The starting design is a 70-residue minibinder with two helices, set against a co-chaperone DjlA N-terminal domain-containing protein from a Gammaproteobacteria bacterium.

Target: MSPFSFLTKIFGGDTSLTGDEQVKLFEELMFLTLSRASRSDLDISSVEVELVQRILKESAGIDATEQEIRTAGQSELYEVAPLDKYVAKASKRLTVDQRRTLVTALYDVIGVDGKVTTTEAEFFDHIANAVHLRPVELMGAQIEQGHD

Starting design: NSSIYAIIARLAFWFPVLLRKRKKVRRKLRRRREGGEELEELREAEREAEEQIREVREVLGIAIAEYRRQ

Nothing here is measured in an experiment; all structures and effects on binding are a model's predictions. Residues numbered above 100 below are the target's, and the rest are the binder's.

The first helix lays Phe13 and Trp14 across a largely nonpolar surface that includes Tyr107, Phe124 and Leu138, while Lys21 and Lys24 pair with Asp125 and Glu122. The second helix covers Pro135, Val136 and Met139. Each trial mutates the parent sequence, the best design so far.

Problem. Arg20, on the first helix, only grazes the target's Thr118 and Glu122. What does Arg20Met do?

Solution. It scores level with the parent sequence and is not kept. Met20 finds no lasting contact, so one marginal side chain apparently replaces another.

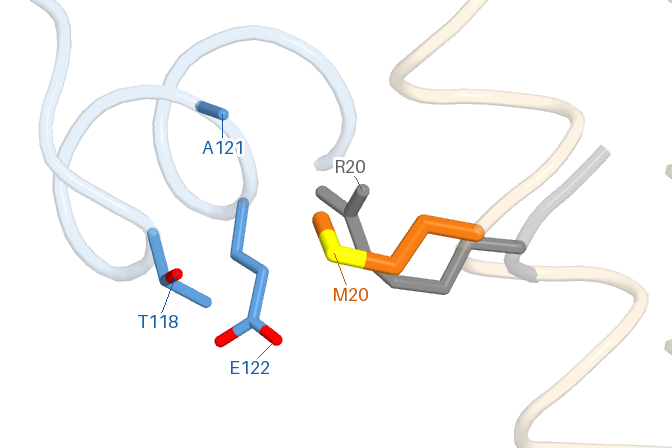
Arg20Met near Thr118, Ala121 and Glu122, with the old side chain gray, the new one orange and target residues blue. Each close-up shows one of several predicted models, with close polar atoms joined by dashes; the text follows the consensus of the predictions, so the two can differ.

Problem. Arg10, on the first helix, rests against Tyr107. How does Arg10Val fare?

Solution. It scores far above the parent sequence and replaces it. Val10 still meets Tyr107, Ala9 joins it there, and Ile7 reaches Leu138, though Gln52 leaves Pro135. A compact, uncharged side chain probably lets the helix settle more closely onto this nonpolar surface.

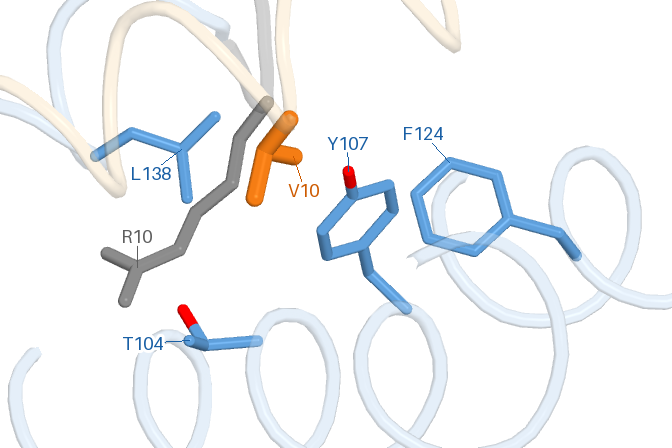
Arg10Val among the target's Thr104, Tyr107, Phe124 and Leu138.

Problem. In the same helix, Ala9 touches Tyr107 and Pro16 has no regular partner. What follows from Ala9Lys+Pro16Lys?

Solution. The pair scores above the parent sequence and is carried forward. Lys9 stays on Tyr107 and Lys16 brushes Gly114. Val10 gains Leu138 and Arg20 hydrogen-bonds to the Val116 backbone, while Trp14 loses its hydrogen bond to Asp125. Removing a proline may regularize the helix, but neither mutation is tested alone.

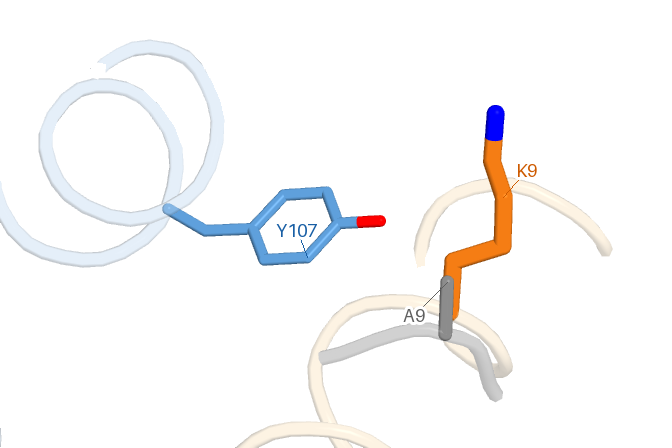
Ala9Lys beside the target's Tyr107.

Problem. Ser3 hydrogen-bonds to Gln142. On the second helix, Glu50 has no stable target contact, and Glu55 touches Pro135 and forms a salt bridge with Arg134. What about Ser3Glu+Glu50Lys+Glu55Gln?

Solution. The result is roughly a tie, so the parent sequence stays. Glu3 keeps the hydrogen bond, Lys50 remains unengaged, and Gln55 retains Pro135, which Leu11 loses. The salt bridge disappears, suggesting that it is dispensable or that the other mutations compensate.

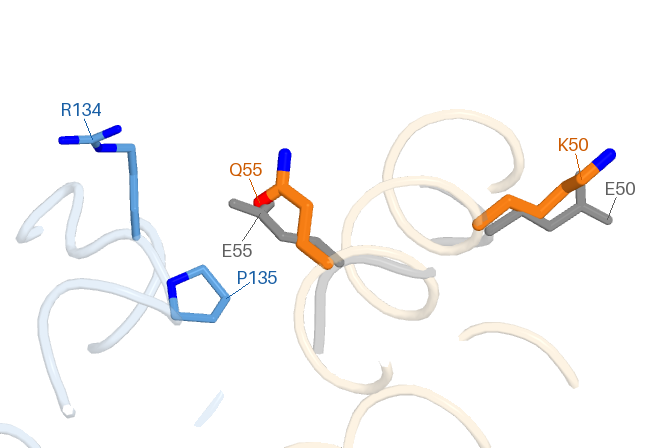
Glu55Gln and Glu50Lys, with the target's Arg134 and Pro135.

Problem. Ser3 bonds to Gln142, and Ala63 on the second helix lies against Met139. How does Ser3Gly+Ala63Glu compare?

Solution. It scores below the parent sequence and is dropped. Gly3 loses the bond and Glu63 stays on Met139, while Ile4 leaves Met139 and Leu11 leaves Pro135. Glycine may loosen the first helix, or a charge may sit poorly against methionine; this trial cannot separate the two.

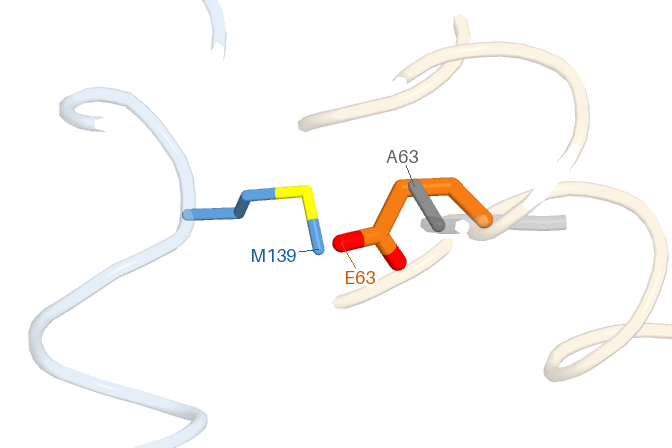
Ala63Glu beside the target's Met139.

Problem. What does Ser3Glu do by itself, at the first-helix position that hydrogen-bonds to Gln142?

Solution. The variant scores about even with the parent sequence and is set aside. Glu3 only skims Gln142, so that hydrogen bond seems to matter little.

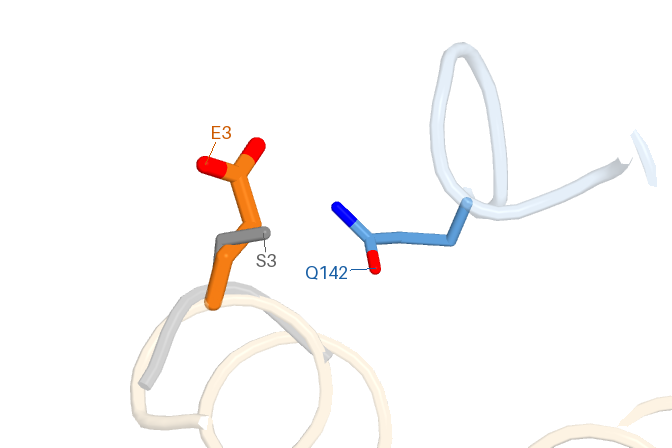
Ser3Glu beside the target's Gln142.

Problem. Ser3 bonds to Gln142, Arg20 bonds to the Val116 backbone, and Glu55 meets Arg134 and Pro135. What comes of Ser3Glu+Arg20Met+Glu55Gln?

Solution. Together they score above the parent sequence, and all three are kept. Met20 lies on Ala121 and Lys16 gains Val116. Glu3 and Gln55 only brush Gln142 and Pro135 respectively, and Leu11 loses Pro135. New nonpolar packing may outweigh the lost polar bonds. Each mutation has already appeared in a neutral trial, Arg20Met on an earlier parent sequence, so the benefit appears to depend on context.

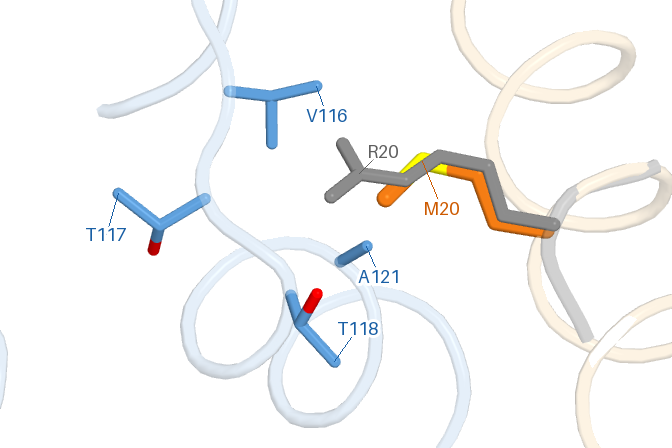
Arg20Met with the target's Val116, Thr117, Thr118 and Ala121.

Problem. Phe13 nestles among Tyr107, Ile110, Gly111, Val116 and Phe124, while Glu66 on the second helix grazes Gln142. What does Phe13Val+Glu66Lys do?

Solution. This pair scores far below the parent sequence and is discarded. Val13 reaches only Tyr107, and Lys16 loses Val116. Lys66 lies against Gln142 and hydrogen-bonds to its backbone, and Met20 gains Thr118, but these additions probably cannot offset the vacated hollow.

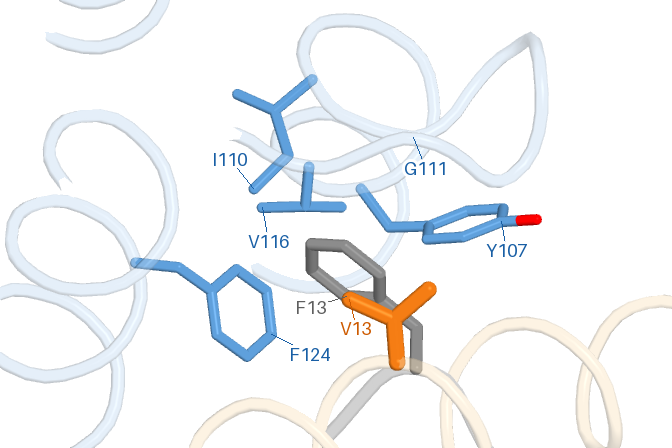
Phe13Val among the target's Tyr107, Ile110, Gly111, Val116 and Phe124.

Problem. Val59, on the second helix, covers Pro135, Val136 and Met139. Where does Val59Ala land?

Solution. It scores on a par with the parent sequence, which stays. Ala59 keeps Pro135 and Val136, but neither it nor Ala63 holds Met139. Ile62 takes up Met139 and Leu11 regains Pro135, so neighbors seem able to cover for the smaller side chain.

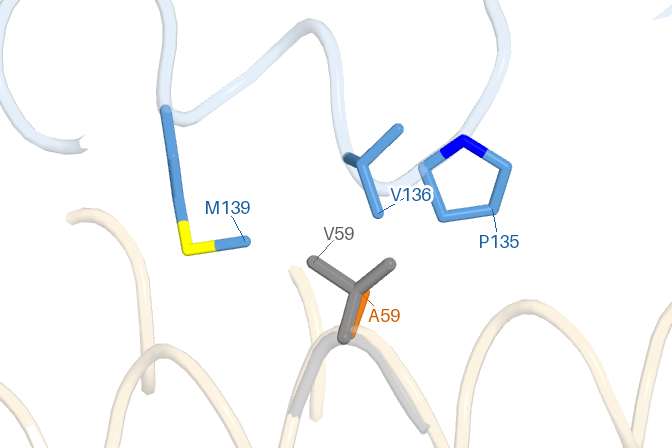
Val59Ala with the target's Pro135, Val136 and Met139.

Problem. Ile4 contacts Met139 and Gln142, Leu11 contacts Leu138, and Gln55 lightly touches Pro135. How does Ile4Val+Leu11Met+Gln55Met fare?

Solution. The trio scores below the parent sequence and is not kept. Both methionines press against Pro135 and Met11 retains Leu138, but Val4 loses its hold on the target. The lost packing near the start of the first helix may be the cost, although no mutation is isolated.

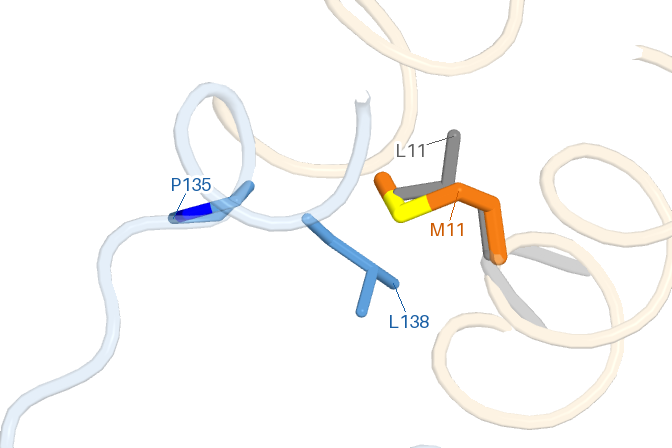
Leu11Met beside the target's Pro135 and Leu138.

Problem. Phe13 fills the hollow between Tyr107 and Phe124, and Lys24 forms a salt bridge with Glu122. What follows from Phe13Ala+Lys24Phe?

Solution. Scoring far below the parent sequence, the variant is dropped. Ala13 retains only Tyr107, and Phe24 finds no stable partner. Lys9, Lys16 and Val17 lose Tyr107, Val116 and Phe124 respectively. Both the missing ring at position 13 and the broken salt bridge could contribute.

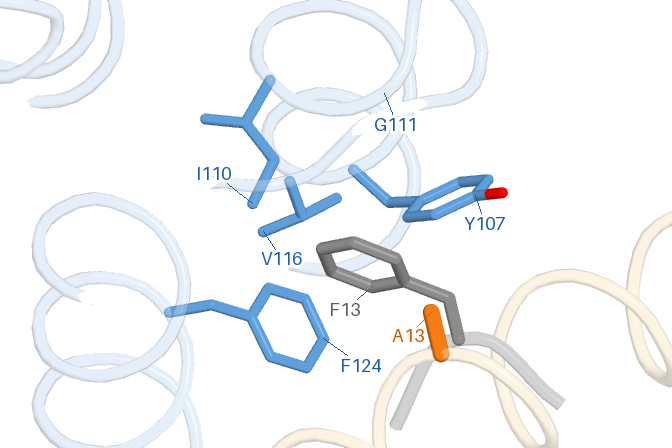
Phe13Ala among the target's Tyr107, Ile110, Gly111, Val116 and Phe124.

Problem. Ile7, on the first helix, leans on Leu138 and Met139. What is the effect of Ile7Val?

Solution. It scores much the same, and the parent sequence stands. Val7 keeps both partners, though Ile4 loses Gln142. A slightly smaller branched side chain appears sufficient here.

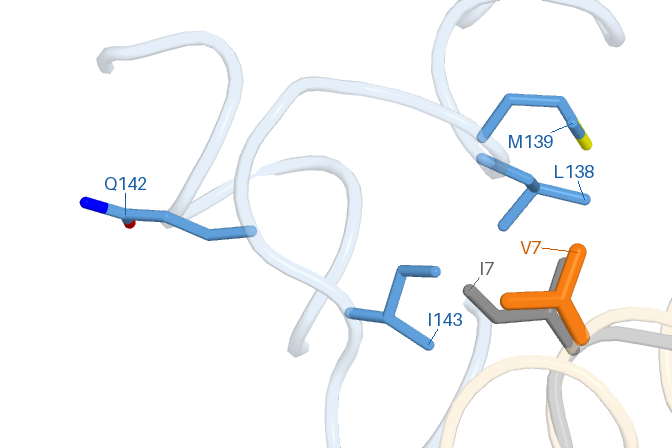
Ile7Val with the target's Leu138, Met139, Gln142 and Ile143.

Problem. The Phe13 ring touches Tyr107, Ile110, Gly111, Val116 and Phe124. What does Phe13Gly do alone?

Solution. It scores far below the parent sequence and is rejected. Gly13 scarcely reaches Tyr107, Lys9 loses Tyr107 and Lys16 loses Val116, although Glu3 gains a hydrogen bond to Gln142. Here the loss traces to position 13 alone, probably through an emptied hollow and perhaps also a more flexible helix.

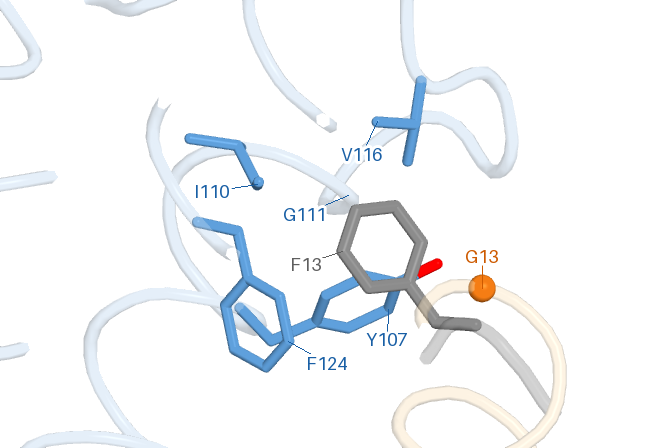
Phe13Gly among the target's Tyr107, Ile110, Gly111, Val116 and Phe124.

Problem. Along the first helix, Val10 touches Tyr107 and Leu138, and Val17 touches Ala121, Phe124 and Asp125. How does Val10Gln+Val17Arg compare?

Solution. The parent sequence stays, as the variant scores far below it. Gln10 loses Leu138, Arg17 loses Phe124, and Phe13 trades Gly111 for Val112. New salt bridges join Arg17 to Asp125 and Lys9 to Asp113, with Lys9 leaving Tyr107. These charge pairs apparently fail to repay the lost nonpolar packing, though either mutation could dominate.

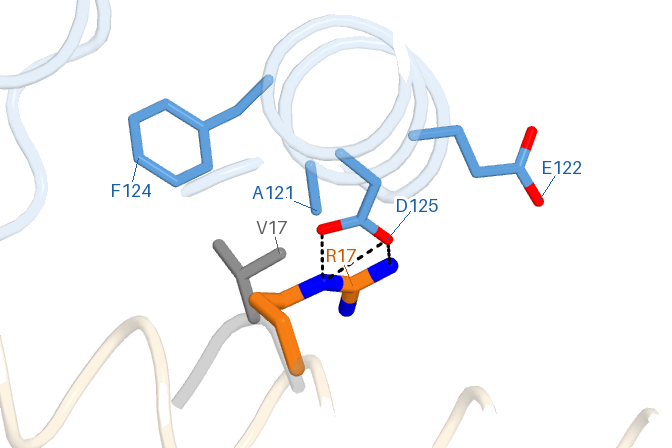
Val17Arg with the target's Ala121, Glu122, Phe124 and Asp125.

Problem. Leu11 rests on Leu138, Phe13 occupies its hollow, and Lys21 pairs with Asp125. What comes of Leu11Val+Phe13Leu+Lys21Arg?

Solution. These mutations score far below the parent sequence and are not adopted. Arg21 preserves the salt bridge and Leu13 keeps all the ring's partners except Gly111, but Val11 hardly reaches Leu138 and Lys16 loses Val116. Such modest contact changes do not fully explain the large drop. Leucine may fit less snugly than a flat ring, but its share is unknown.

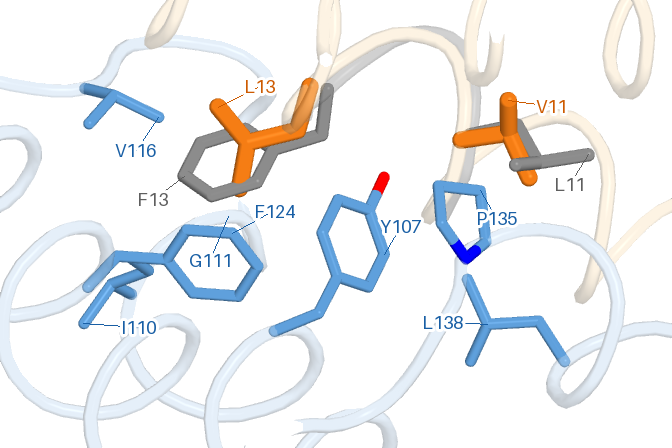
Phe13Leu and Leu11Val, with target residues including Tyr107, Val116, Phe124 and Leu138.

Problem. Lys24, on the first helix, forms a salt bridge with Glu122. Where does Lys24Arg land?

Solution. It scores level with the parent sequence and is not kept. Arg24 preserves the bridge and also lies against Glu122, suggesting that either positive side chain serves.

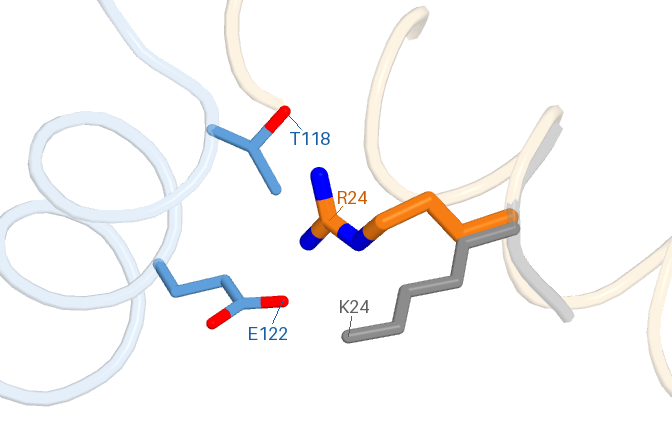
Lys24Arg near the target's Thr118 and Glu122.

The best design overall carries Ser3Glu+Ala9Lys+Arg10Val+Pro16Lys+Arg20Met+Glu55Gln. It scores far above the starting design, and its interface is predicted with confidence.

Final design: NSEIYAIIKVLAFWFKVLLMKRKKVRRKLRRRREGGEELEELREAEREAEEQIRQVREVLGIAIAEYRRQ

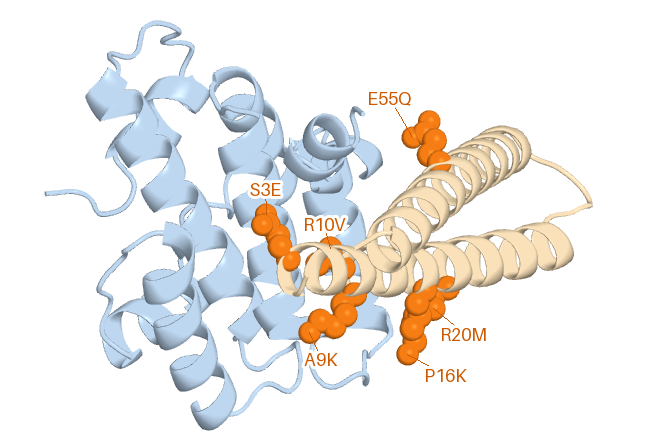
The final complex, with the target pale blue, the binder pale orange and side chains that differ from the start as orange spheres.

Against this target, the predictions favor a helix with a nonpolar face running from Ile4 to Met20. At its center they favor phenylalanine at position 13, in the hollow lined by Tyr107, Ile110, Gly111, Val116 and Phe124, and a compact hydrophobic residue such as valine at position 10, against Tyr107 and Leu138. Trp14, never varied, spans Phe124, Ala128, Pro135 and Leu138. Ile4, Leu11 and Val17 look worth keeping, though that evidence comes from combined mutations, as does the support for Lys9, Lys16 and Met20.

At the edge, positive side chains at positions 21 and 24 complement Asp125 and Glu122, with lysine and arginine scoring alike at 24. The second helix supplies small nonpolar residues at 56, 59 and 63 over Pro135, Val136 and Met139, and both position 59 and the first helix's position 7 tolerate trimming. The predictions disfavor shrinking Phe13 and, less certainly, placing polar or charged residues at 10, 17 or 63, even where a new salt bridge forms.